The target is an SgcJ/EcaC family oxidoreductase from Chitinophagaceae.

Target sequence: MRLLLLLLLAFSLQSAQAQAGKDSTAIKATLRAWNKALEAKNLDKALAIFDDSPQTLMVGSAPGEIFQGKAAIRKVLSAFLNYSEVVLNLSRARIDGNGHTAWVFVEGTIRVAGGGSVAEEPYRVSIVLVRRNGTWKWRLFHGDVPKEN

Starting minibinder sequence: DDVVDIDGVRVRVVRHDGELQPAISFDSDVPASTVLDVLFEAVPAIDEQGDDPEAARRALEELRRRR

Structure prediction before any mutation:
Amino acid sequence: MRLLLLLLLAFSLQSAQAQAGKDSTAIKATLRAWNKALEAKNLDKALAIFDDSPQTLMVGSAPGEIFQGKAAIRKVLSAFLNYSEVVLNLSRARIDGNGHTAWVFVEGTIRVAGGGSVAEEPYRVSIVLVRRNGTWKWRLFHGDVPKEN
Amino acid sequence: DDVVDIDGVRVRVVRHDGELQPAISFDSDVPASTVLDVLFEAVPAIDEQGDDPEAARRALEELRRRR
């Protein structure tokens, strides 16, 4: 009786760790998909990363930079992709979750290019993800420029 | 002369895929965060005016005044 309980517990712990590893890999793949979509200026692929819920949010640094739902997010990204991108540093992403909901903190840069000029600044992004039909989708994207001392 | 300059970002109203949106240019001394913020504020300001380019331009001038 006791040995069987210990074996069942050990098996359950191994299974949970394997699933967490698969989830972390899949969640990191969404960050890579974002970087690729922005580099390619591919609006449809950038939008596909976001959850279809009307509650999905993209939030920026300044007041009034709150975009709810994919229609609003599409409009801002359509204008944004021609001039700017937020590049996420995949190697430093901090990922956690419970198998249904996940959250990420990741550092990156804003890169802007126009008229032959390029500028970059540090950027911080928090992302909440939900699992939909075996895939992870972005439910909240919040980016902010870190304040200098 | 349809350009509104907002914090060094020169903004025009253009039609792209049947919808009004901002088109911008900026010099290299404009911070990346400023360009992003102007874009993020200009899009909804234009969108709130529907399919009216003159109203959209006036909305950009109001945005300039608030900054």
């Amino acid at each position: 009786m006791r040995l069987l309980l210990l074996l069942l517990l050990a098996f359950s712990l191994q299974s949970a760790q394997a699933q967490a590893g698969k989830d972390s890999t899949a969640i990191k793949a969404t960050l890579r998909a974002w970087n690729k979509a922005l580099e390619a200026k591919n609006l449809d692929k950038a939008l596909a990363i976001f959850d279809d819920s009307p509650q999905t949010l993209m939030v920026g640094s300044a007041p009034g930079e709150i975009f709810q739902g994919k229609a609003a997010i599409r409009k801002v990204l359509s204008a944004f992709l021609n001039y700017s991108e937020v590049v996420l540093n995949l190697s430093r992403a901090r990922i956690d979750g419970n198998g249904h909901t996940a959250w990420v903190f990741v550092e990156g840069t804003i890169r802007v290019a126009g008229g032959g000029s390029v500028a970059e600044e540090p950027y911080r992004v928090s992302i909440v993800l939900v699992r939909r039909n075996g895939t992870w989708k972005w439910r909240l994207f919040h980016g902010d420029v870190p304040k200098e001392n | 002369d349809d350009v509104v300059d907002i914090d060094g970002v020169r903004v025009r109203v253009v039609r792209h895929d049947g919808e009004l949106q901002p088109a911008i240019s900026f010099d290299s001394d404009v911070p990346a965060s400023t360009v992003l913020d102007v874009l993020f504020e200009a899009v909804p300001a234009i969108d709130e005016q529907g399919d009216d380019p003159e109203a959209a331009r006036r909305a950009l001038e109001e945005l300039r005044r608030r900054r």

Every effect described here rests on a computational assessment of a predicted interface, so neither the structures nor the outcomes are measured.

## Design 1

With the starting binder as the template, what does Ile24Lys + Val35Ala + Phe40Tyr do?

Prediction: The combination is strongly deleterious and gives no reliable pose. In the template, strand residue Ile24 touches target Tyr83. On the binder's first helix, Val35 meets target Val112, and Phe40 lies against target Gly60, Glu65, Phe67, Val76 and Phe80. Adding a charge, shortening a side chain and adding a hydroxyl could each disturb these largely nonpolar contacts.

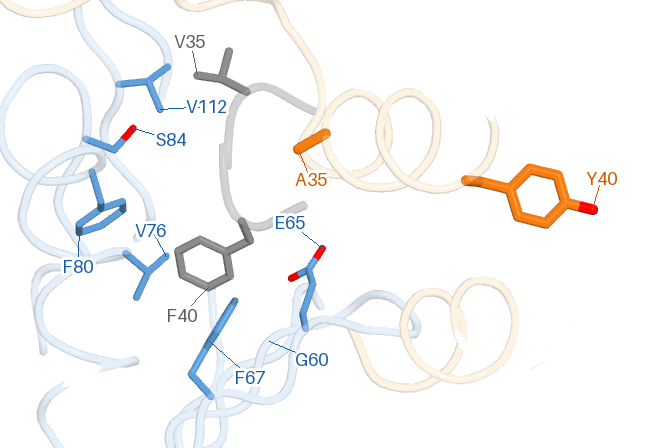
Phe40Tyr and Val35Ala overlaid on the template's pose, with old side chains gray, new ones orange and target residues, including Phe67, Phe80 and Val112, blue. In every panel, a dashed line is a polar contact in that particular model; the text goes by what most predictions agree on, which may be fewer bonds.

## Design 2

How does the single edit Leu36Phe fare?

Prediction: It is deleterious. On the first helix, Leu36 sits against target Phe80, Ile110 and Tyr123. Phenylalanine keeps these partners and also reaches target Val86. The contacts alone do not explain the setback, but they show that touching more of the target need not improve a design.

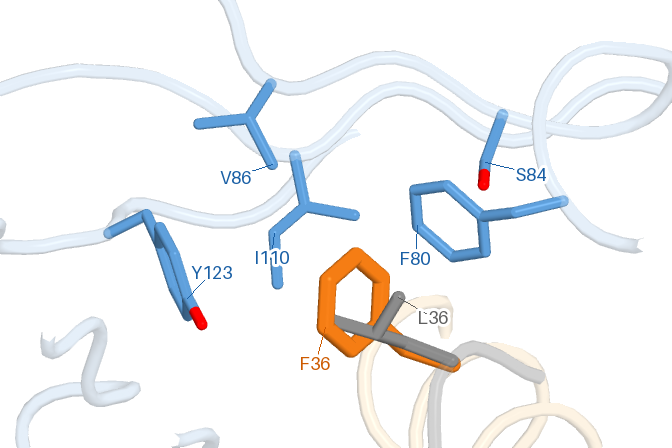
Leu36Phe with target Phe80, Val86, Ile110 and Tyr123.

## Design 3

What follows from Val35Ala + Leu36Asp + Glu41Asp, all in the first helix?

Prediction: The effect is strongly deleterious, and the binder cannot be placed with confidence. Aspartate at 36 would bring a charge to the hydrophobic patch around target Phe80 and Ile110, a plausible cause. Alanine at 35 also offers less surface to target Val112, while aspartate at 41 preserves a negative charge near target Glu65.

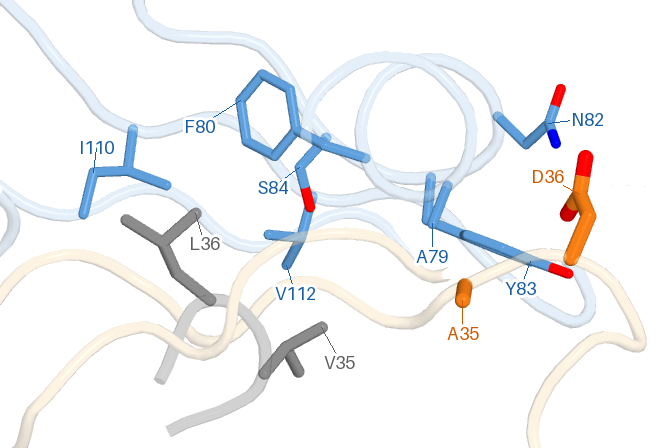
Leu36Asp and Val35Ala overlaid on the template's pose, with target Phe80, Ile110 and Val112.

## Design 4

How does Ile24Glu + Val30Tyr + Leu36Trp compare with the template?

Prediction: It is deleterious, and its pose is uncertain. Glutamate replaces a nonpolar partner of target Tyr83, and tyrosine enlarges a loop residue that only grazes target Ala119. Tryptophan may be too bulky for the space beside target Phe80 and Ile110, though its effect cannot be separated from the others.

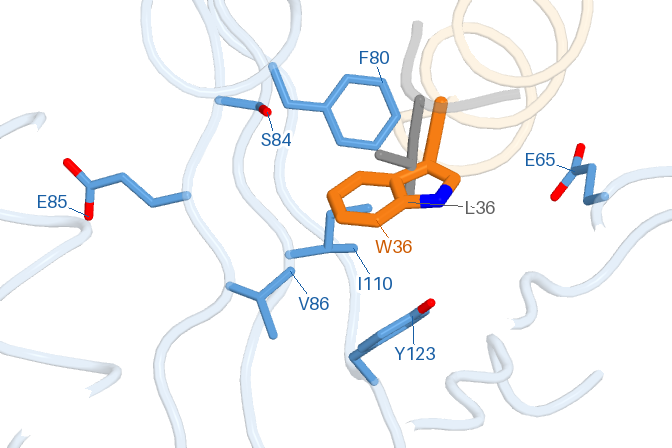
Leu36Trp with target Phe80, Val86, Ile110 and Tyr123.

## Design 5

What happens with Ala32Leu + Val35Thr + Phe40Tyr?

Prediction: These edits are deleterious, leaving no dependable pose. Ala32, early in the first helix, nestles against target Val112 and the strand from Ala119 to Glu121, and its backbone hydrogen bonds to target Glu121. Leucine may crowd that close approach. The other edits bring hydroxyls to the nonpolar contacts with target Val112 and Phe80.

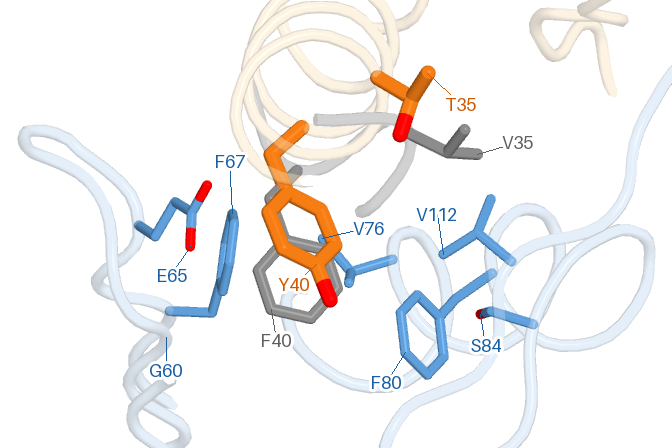
Phe40Tyr and Val35Thr with target Phe67, Val76, Phe80 and Val112.

## Design 6

What does Ile24Pro do alone?

Prediction: The edit is beneficial, and this design becomes the template. Proline stays against target Tyr83, although the backbone hydrogen bond to it disappears. Binder Ala23 now also touches Tyr83, and binder Glu19 forms a salt bridge with target Arg74. Binder Ala32, Leu36 and Phe40 lose contact with target Val112, Tyr123 and Gly60, respectively. Proline rings often sit well on aromatic side chains, and the stiffer backbone may help position this strand.

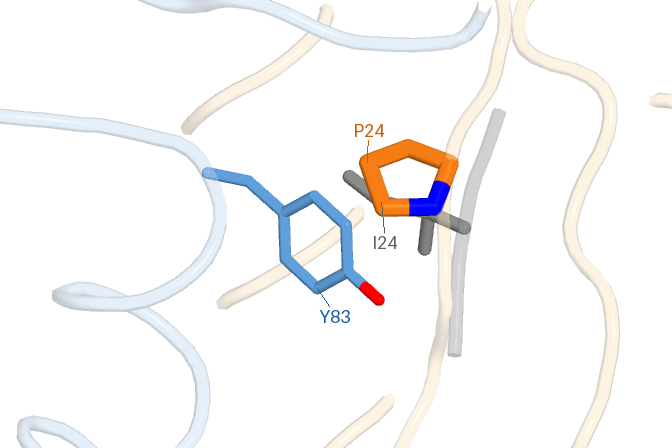
Ile24Pro with target Tyr83.

## Design 7

On the Pro24 template, what is the effect of Ala23Pro + Phe26Ala + Val43Ile?

Prediction: The set is strongly deleterious, with no trustworthy pose. Binder Phe26, in a loop, covers target Val112, Ala113, Gly114 and Ser117, a surface that alanine probably cannot span. Proline at 23 constrains the strand further beside target Tyr83, and isoleucine at 43 adds bulk against target Lys75 and Val76.

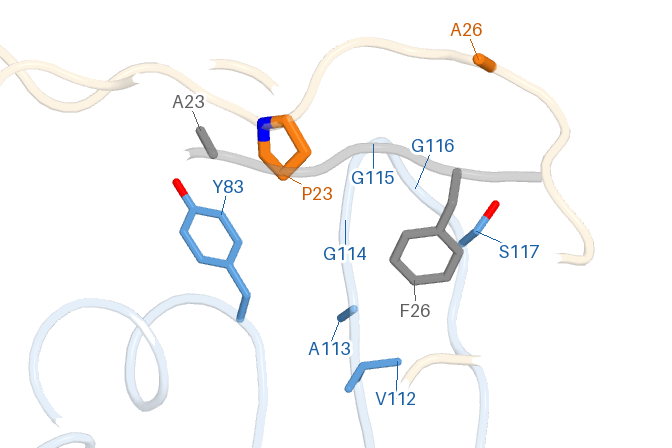
Phe26Ala and Ala23Pro overlaid on the template's pose, with target Tyr83, Val112, Ala113 and Ser117.

## Design 8

Does Pro22Leu + Leu39Ser + Val43Tyr help or hurt?

Prediction: It is strongly deleterious, and no convincing pose emerges. Binder Pro22 and Leu39 only brush the target near Tyr83, so replacing them might matter more to the binder's own fold. Binder Val43 rests directly on the target helix at Lys75 and Val76, where tyrosine may not fit.

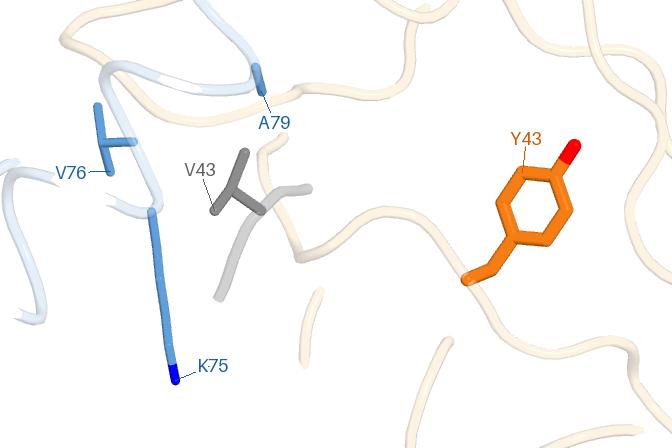
Val43Tyr overlaid on the template's pose, with target Lys75, Val76 and Ala79.

## Design 9

What comes of Ala32Asp + Leu36Thr + Asp37Leu?

Prediction: The outcome is strongly deleterious, and the model finds no firm placement. Leucine at 37 removes a negative charge near target Glu65, but aspartate at 32 introduces one beside target Glu120 and Glu121. Threonine at 36 is also shorter and more polar than the leucine that meets target Phe80 and Ile110. Either cost could outweigh any electrostatic relief.

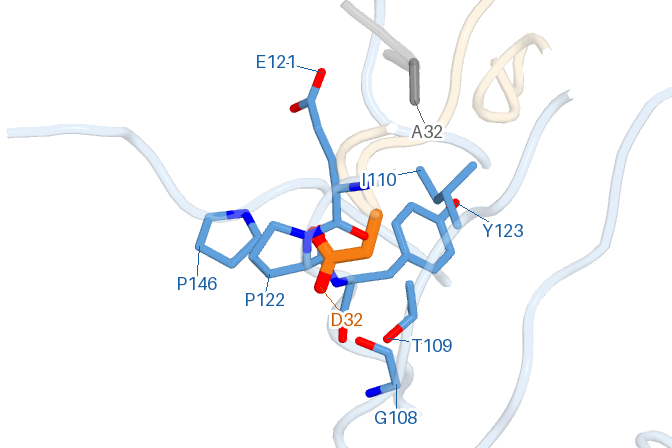
Ala32Asp overlaid on the template's pose, with target Ile110, Glu121 and Tyr123.

## Design 10

How does the template respond to Asp27Glu + Ala32Leu + Phe40Tyr?

Prediction: The response is strongly deleterious, with the pose left unresolved. Asp27Glu is a conservative change in a loop that hardly reaches target Ser117. The other edits, shared with design 5, are likelier causes: leucine may crowd the target strand at Glu121, and tyrosine's hydroxyl may not suit the patch at target Phe67 and Phe80.

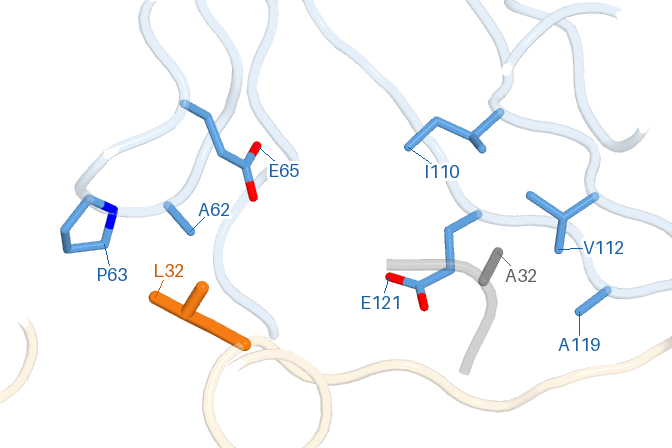
Ala32Leu overlaid on the template's pose, with target Ile110, Val112, Ala119 and Glu121.

## Design 11

What is the result of Gln21Glu + Ser28Pro + Ala32Pro?

Prediction: Together they are strongly deleterious and yield no reliable pose. Strand residue Gln21 hydrogen bonds to target Ser78 and Asn82, and glutamate lacks its donor group. Proline at 28 restricts a loop that skims target Ser117, while proline at 32 removes the backbone NH of a residue hydrogen bonded to target Glu121. This design cannot tell us which matters.

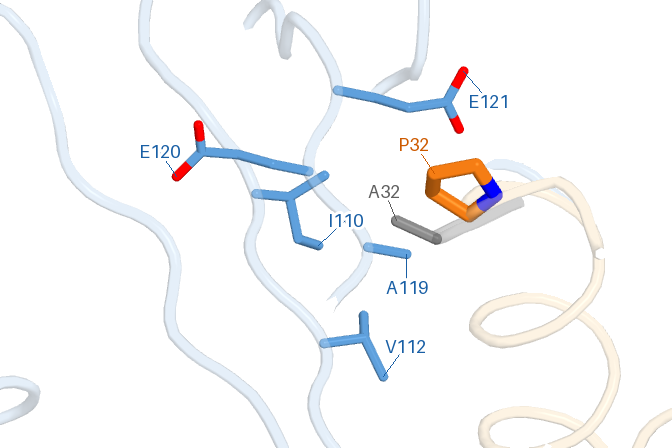
Ala32Pro with target Ile110, Val112, Ala119, Glu120 and Glu121.

## Design 12

What about Gln21Glu + Asp37His + Glu41Gln?

Prediction: This set is beneficial, and all three edits enter the template. Where binder Asp37 held a like charge near target Glu65, His37 hydrogen bonds to it and touches target Ser61 and Ala62. Gln41 also hydrogen bonds to Glu65, whereas Glu41 had no consistent partner. Trading acids for donors beside a carboxylate plausibly explains the gain, though no edit is isolated.

Binder Glu21 keeps the bond to target Ser78 but not Asn82. Elsewhere, binder Ala32 gains target Ile110 and Val112, and binder Leu36 regains target Tyr123. The salt bridge to target Arg74 goes, as do binder Ala23's contact with target Tyr83 and the backbone bond to target Ser117.

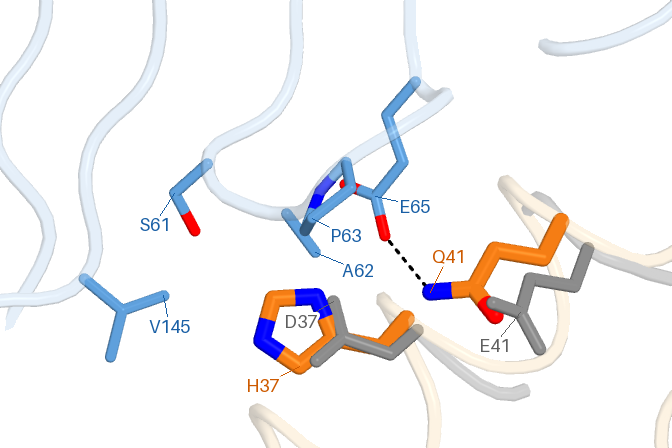
Asp37His and Glu41Gln with target Ser61, Ala62 and Glu65.

## Design 13

Starting from this template, how does Glu19Asp + Ala32Val + Phe40Val perform?

Prediction: It is strongly deleterious, and its placement is uncertain. Strand residue Glu19 is only marginally in contact with target Lys75, but the helix positions are central. Valine at 40 probably leaves a gap where the ring met target Phe67, Val76 and Phe80. At 32, its branching may fit poorly against target Ile110 and Val112.

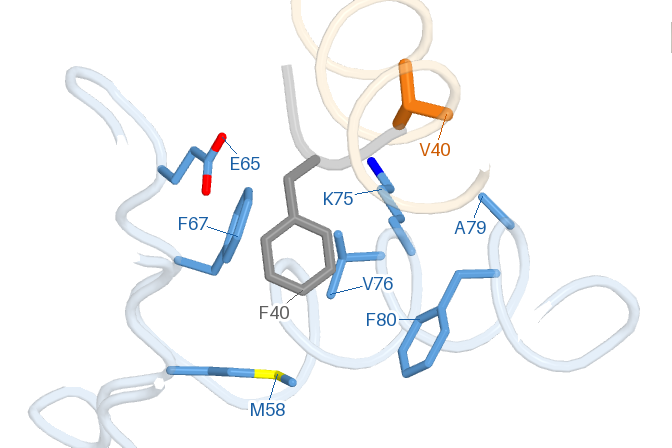
Phe40Val overlaid on the template's pose, with target Phe67, Val76 and Phe80.

## Design 14

What effect does Glu19Asp + Ala32Ile + His37Leu have?

Prediction: The combination is strongly deleterious, with no credible pose. Besides shortening the peripheral residue 19, it puts a bulky, branched side chain at 32, close against the target strand at Ala119 to Glu121. Leucine at 37 also cannot replace histidine's hydrogen bond to target Glu65. Both are plausible costs.

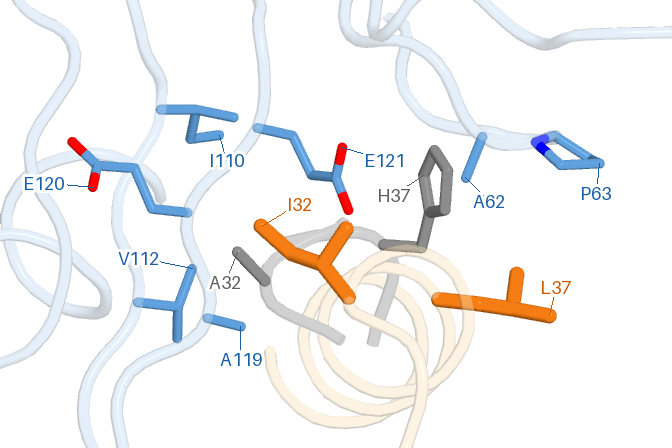
Ala32Ile and His37Leu with target Ala62, Ile110, Val112 and Glu121.

## Design 15

How does Ala32Pro + Leu36Phe + Pro44Ala turn out?

Prediction: The edits are beneficial and are carried forward as the template. Pro32 keeps alanine's neighbors on the target despite losing the backbone bond to Glu121. Phe36 lies against target Phe80, Ser84, Val86, Ile110 and Val112, where leucine met Ile110 and Tyr123. Ala44 retains target Phe67, which binder Val43 now reaches too. Binder Glu21 settles against target Ser78, and binder His37 leaves target Ser61.

Proline often suits the start of a helix, and removing one further along may relax it. Yet Leu36Phe was deleterious alone in design 2, and Ala32Pro was part of the deleterious design 11. Their value appears to depend on the surrounding sequence, and no single edit can take the credit.

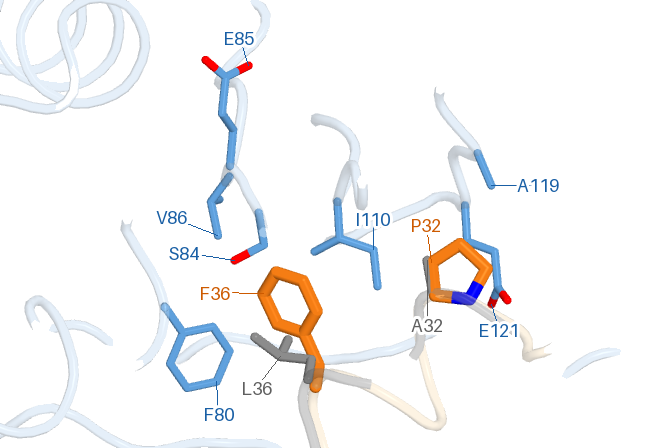
Ala32Pro and Leu36Phe with target Phe80, Val86, Ile110 and Glu121.

## Design 16

What does the single helix edit Leu39Ile do?

Prediction: It is deleterious. Isoleucine keeps leucine's contact with target Phe80 and adds target Ala79. Binder Phe26 gains target Tyr83, while binder Glu21 no longer sits snugly against target Ser78. These shifts offer no clear explanation, though branching next to the backbone generally suits a helix less well.

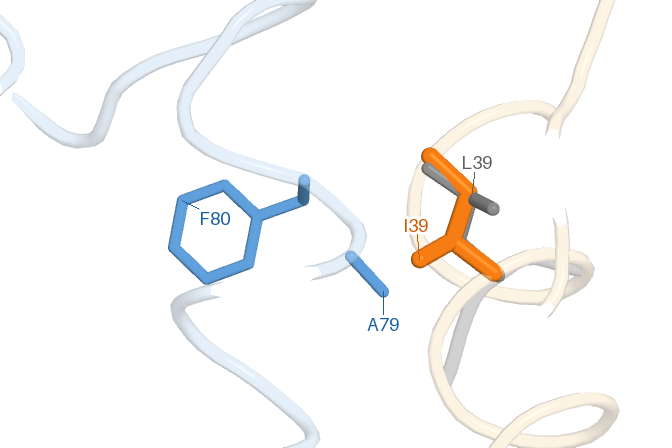
Leu39Ile with target Ala79 and Phe80.

## Design 17

What happens with Phe36Ala + His37Arg + Gln41Glu?

Prediction: This design is strongly deleterious and has no dependable pose. Alanine removes the ring that covers the patch around target Phe80, Val86 and Ile110. Glutamate at 41 swaps a hydrogen bond donor for a like charge beside target Glu65. Arginine at 37 could in principle pair with Glu65, but any such benefit does not rescue the set.

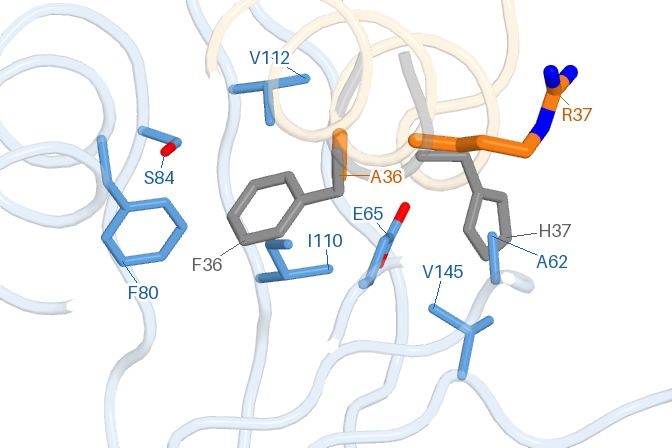
Phe36Ala and His37Arg with target Glu65, Phe80, Ile110 and Val112.

## The overall best design

Design 15 is the best, predicted to be far better than the start and to form a confidently modelled interface. It carries Gln21Glu + Ile24Pro + Ala32Pro + Leu36Phe + Asp37His + Glu41Gln + Pro44Ala.

Final sequence: DDVVDIDGVRVRVVRHDGELEPAPSFDSDVPPSTVFHVLFQAVAAIDEQGDDPEAARRALEELRRRR

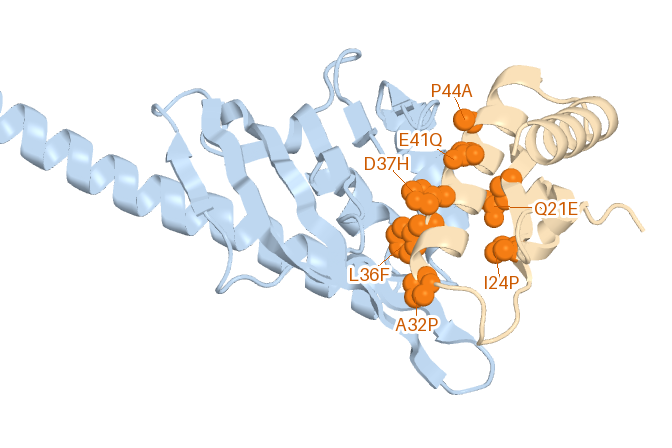
The whole final complex, with the target pale blue, the binder pale orange and side chains that differ from the start as orange spheres.

## What this target wants

The predictions favor a binder helix with a hydrophobic face against target Phe67, Val76, Phe80, Ile110 and Val112. That face uses phenylalanine at binder position 40, leucine rather than isoleucine at 39, valine at 35 and 43, and leucine or phenylalanine at 36, depending on context. Position 32 appears to need a compact residue, alanine or, in a suitable setting, proline.

Outside the helix, proline is favored at binder position 24 against target Tyr83, and binder Phe26 stays on target Val112. At the polar edges, the predictions favor hydrogen bond donors at binder 37 and 41 facing target Glu65. The best model also pairs binder His16 and Glu21 with target Ser78, binder Ser33 with target Glu121, and binder Asp47 with target Lys75.

The predictions argue against acids beside target Glu65, bulky or charged residues at binder 32, small or polar residues or tryptophan at 36, and tyrosine or valine at 40. These warnings come from combined edits, so they are less certain than the single-edit results at positions 24 and 39.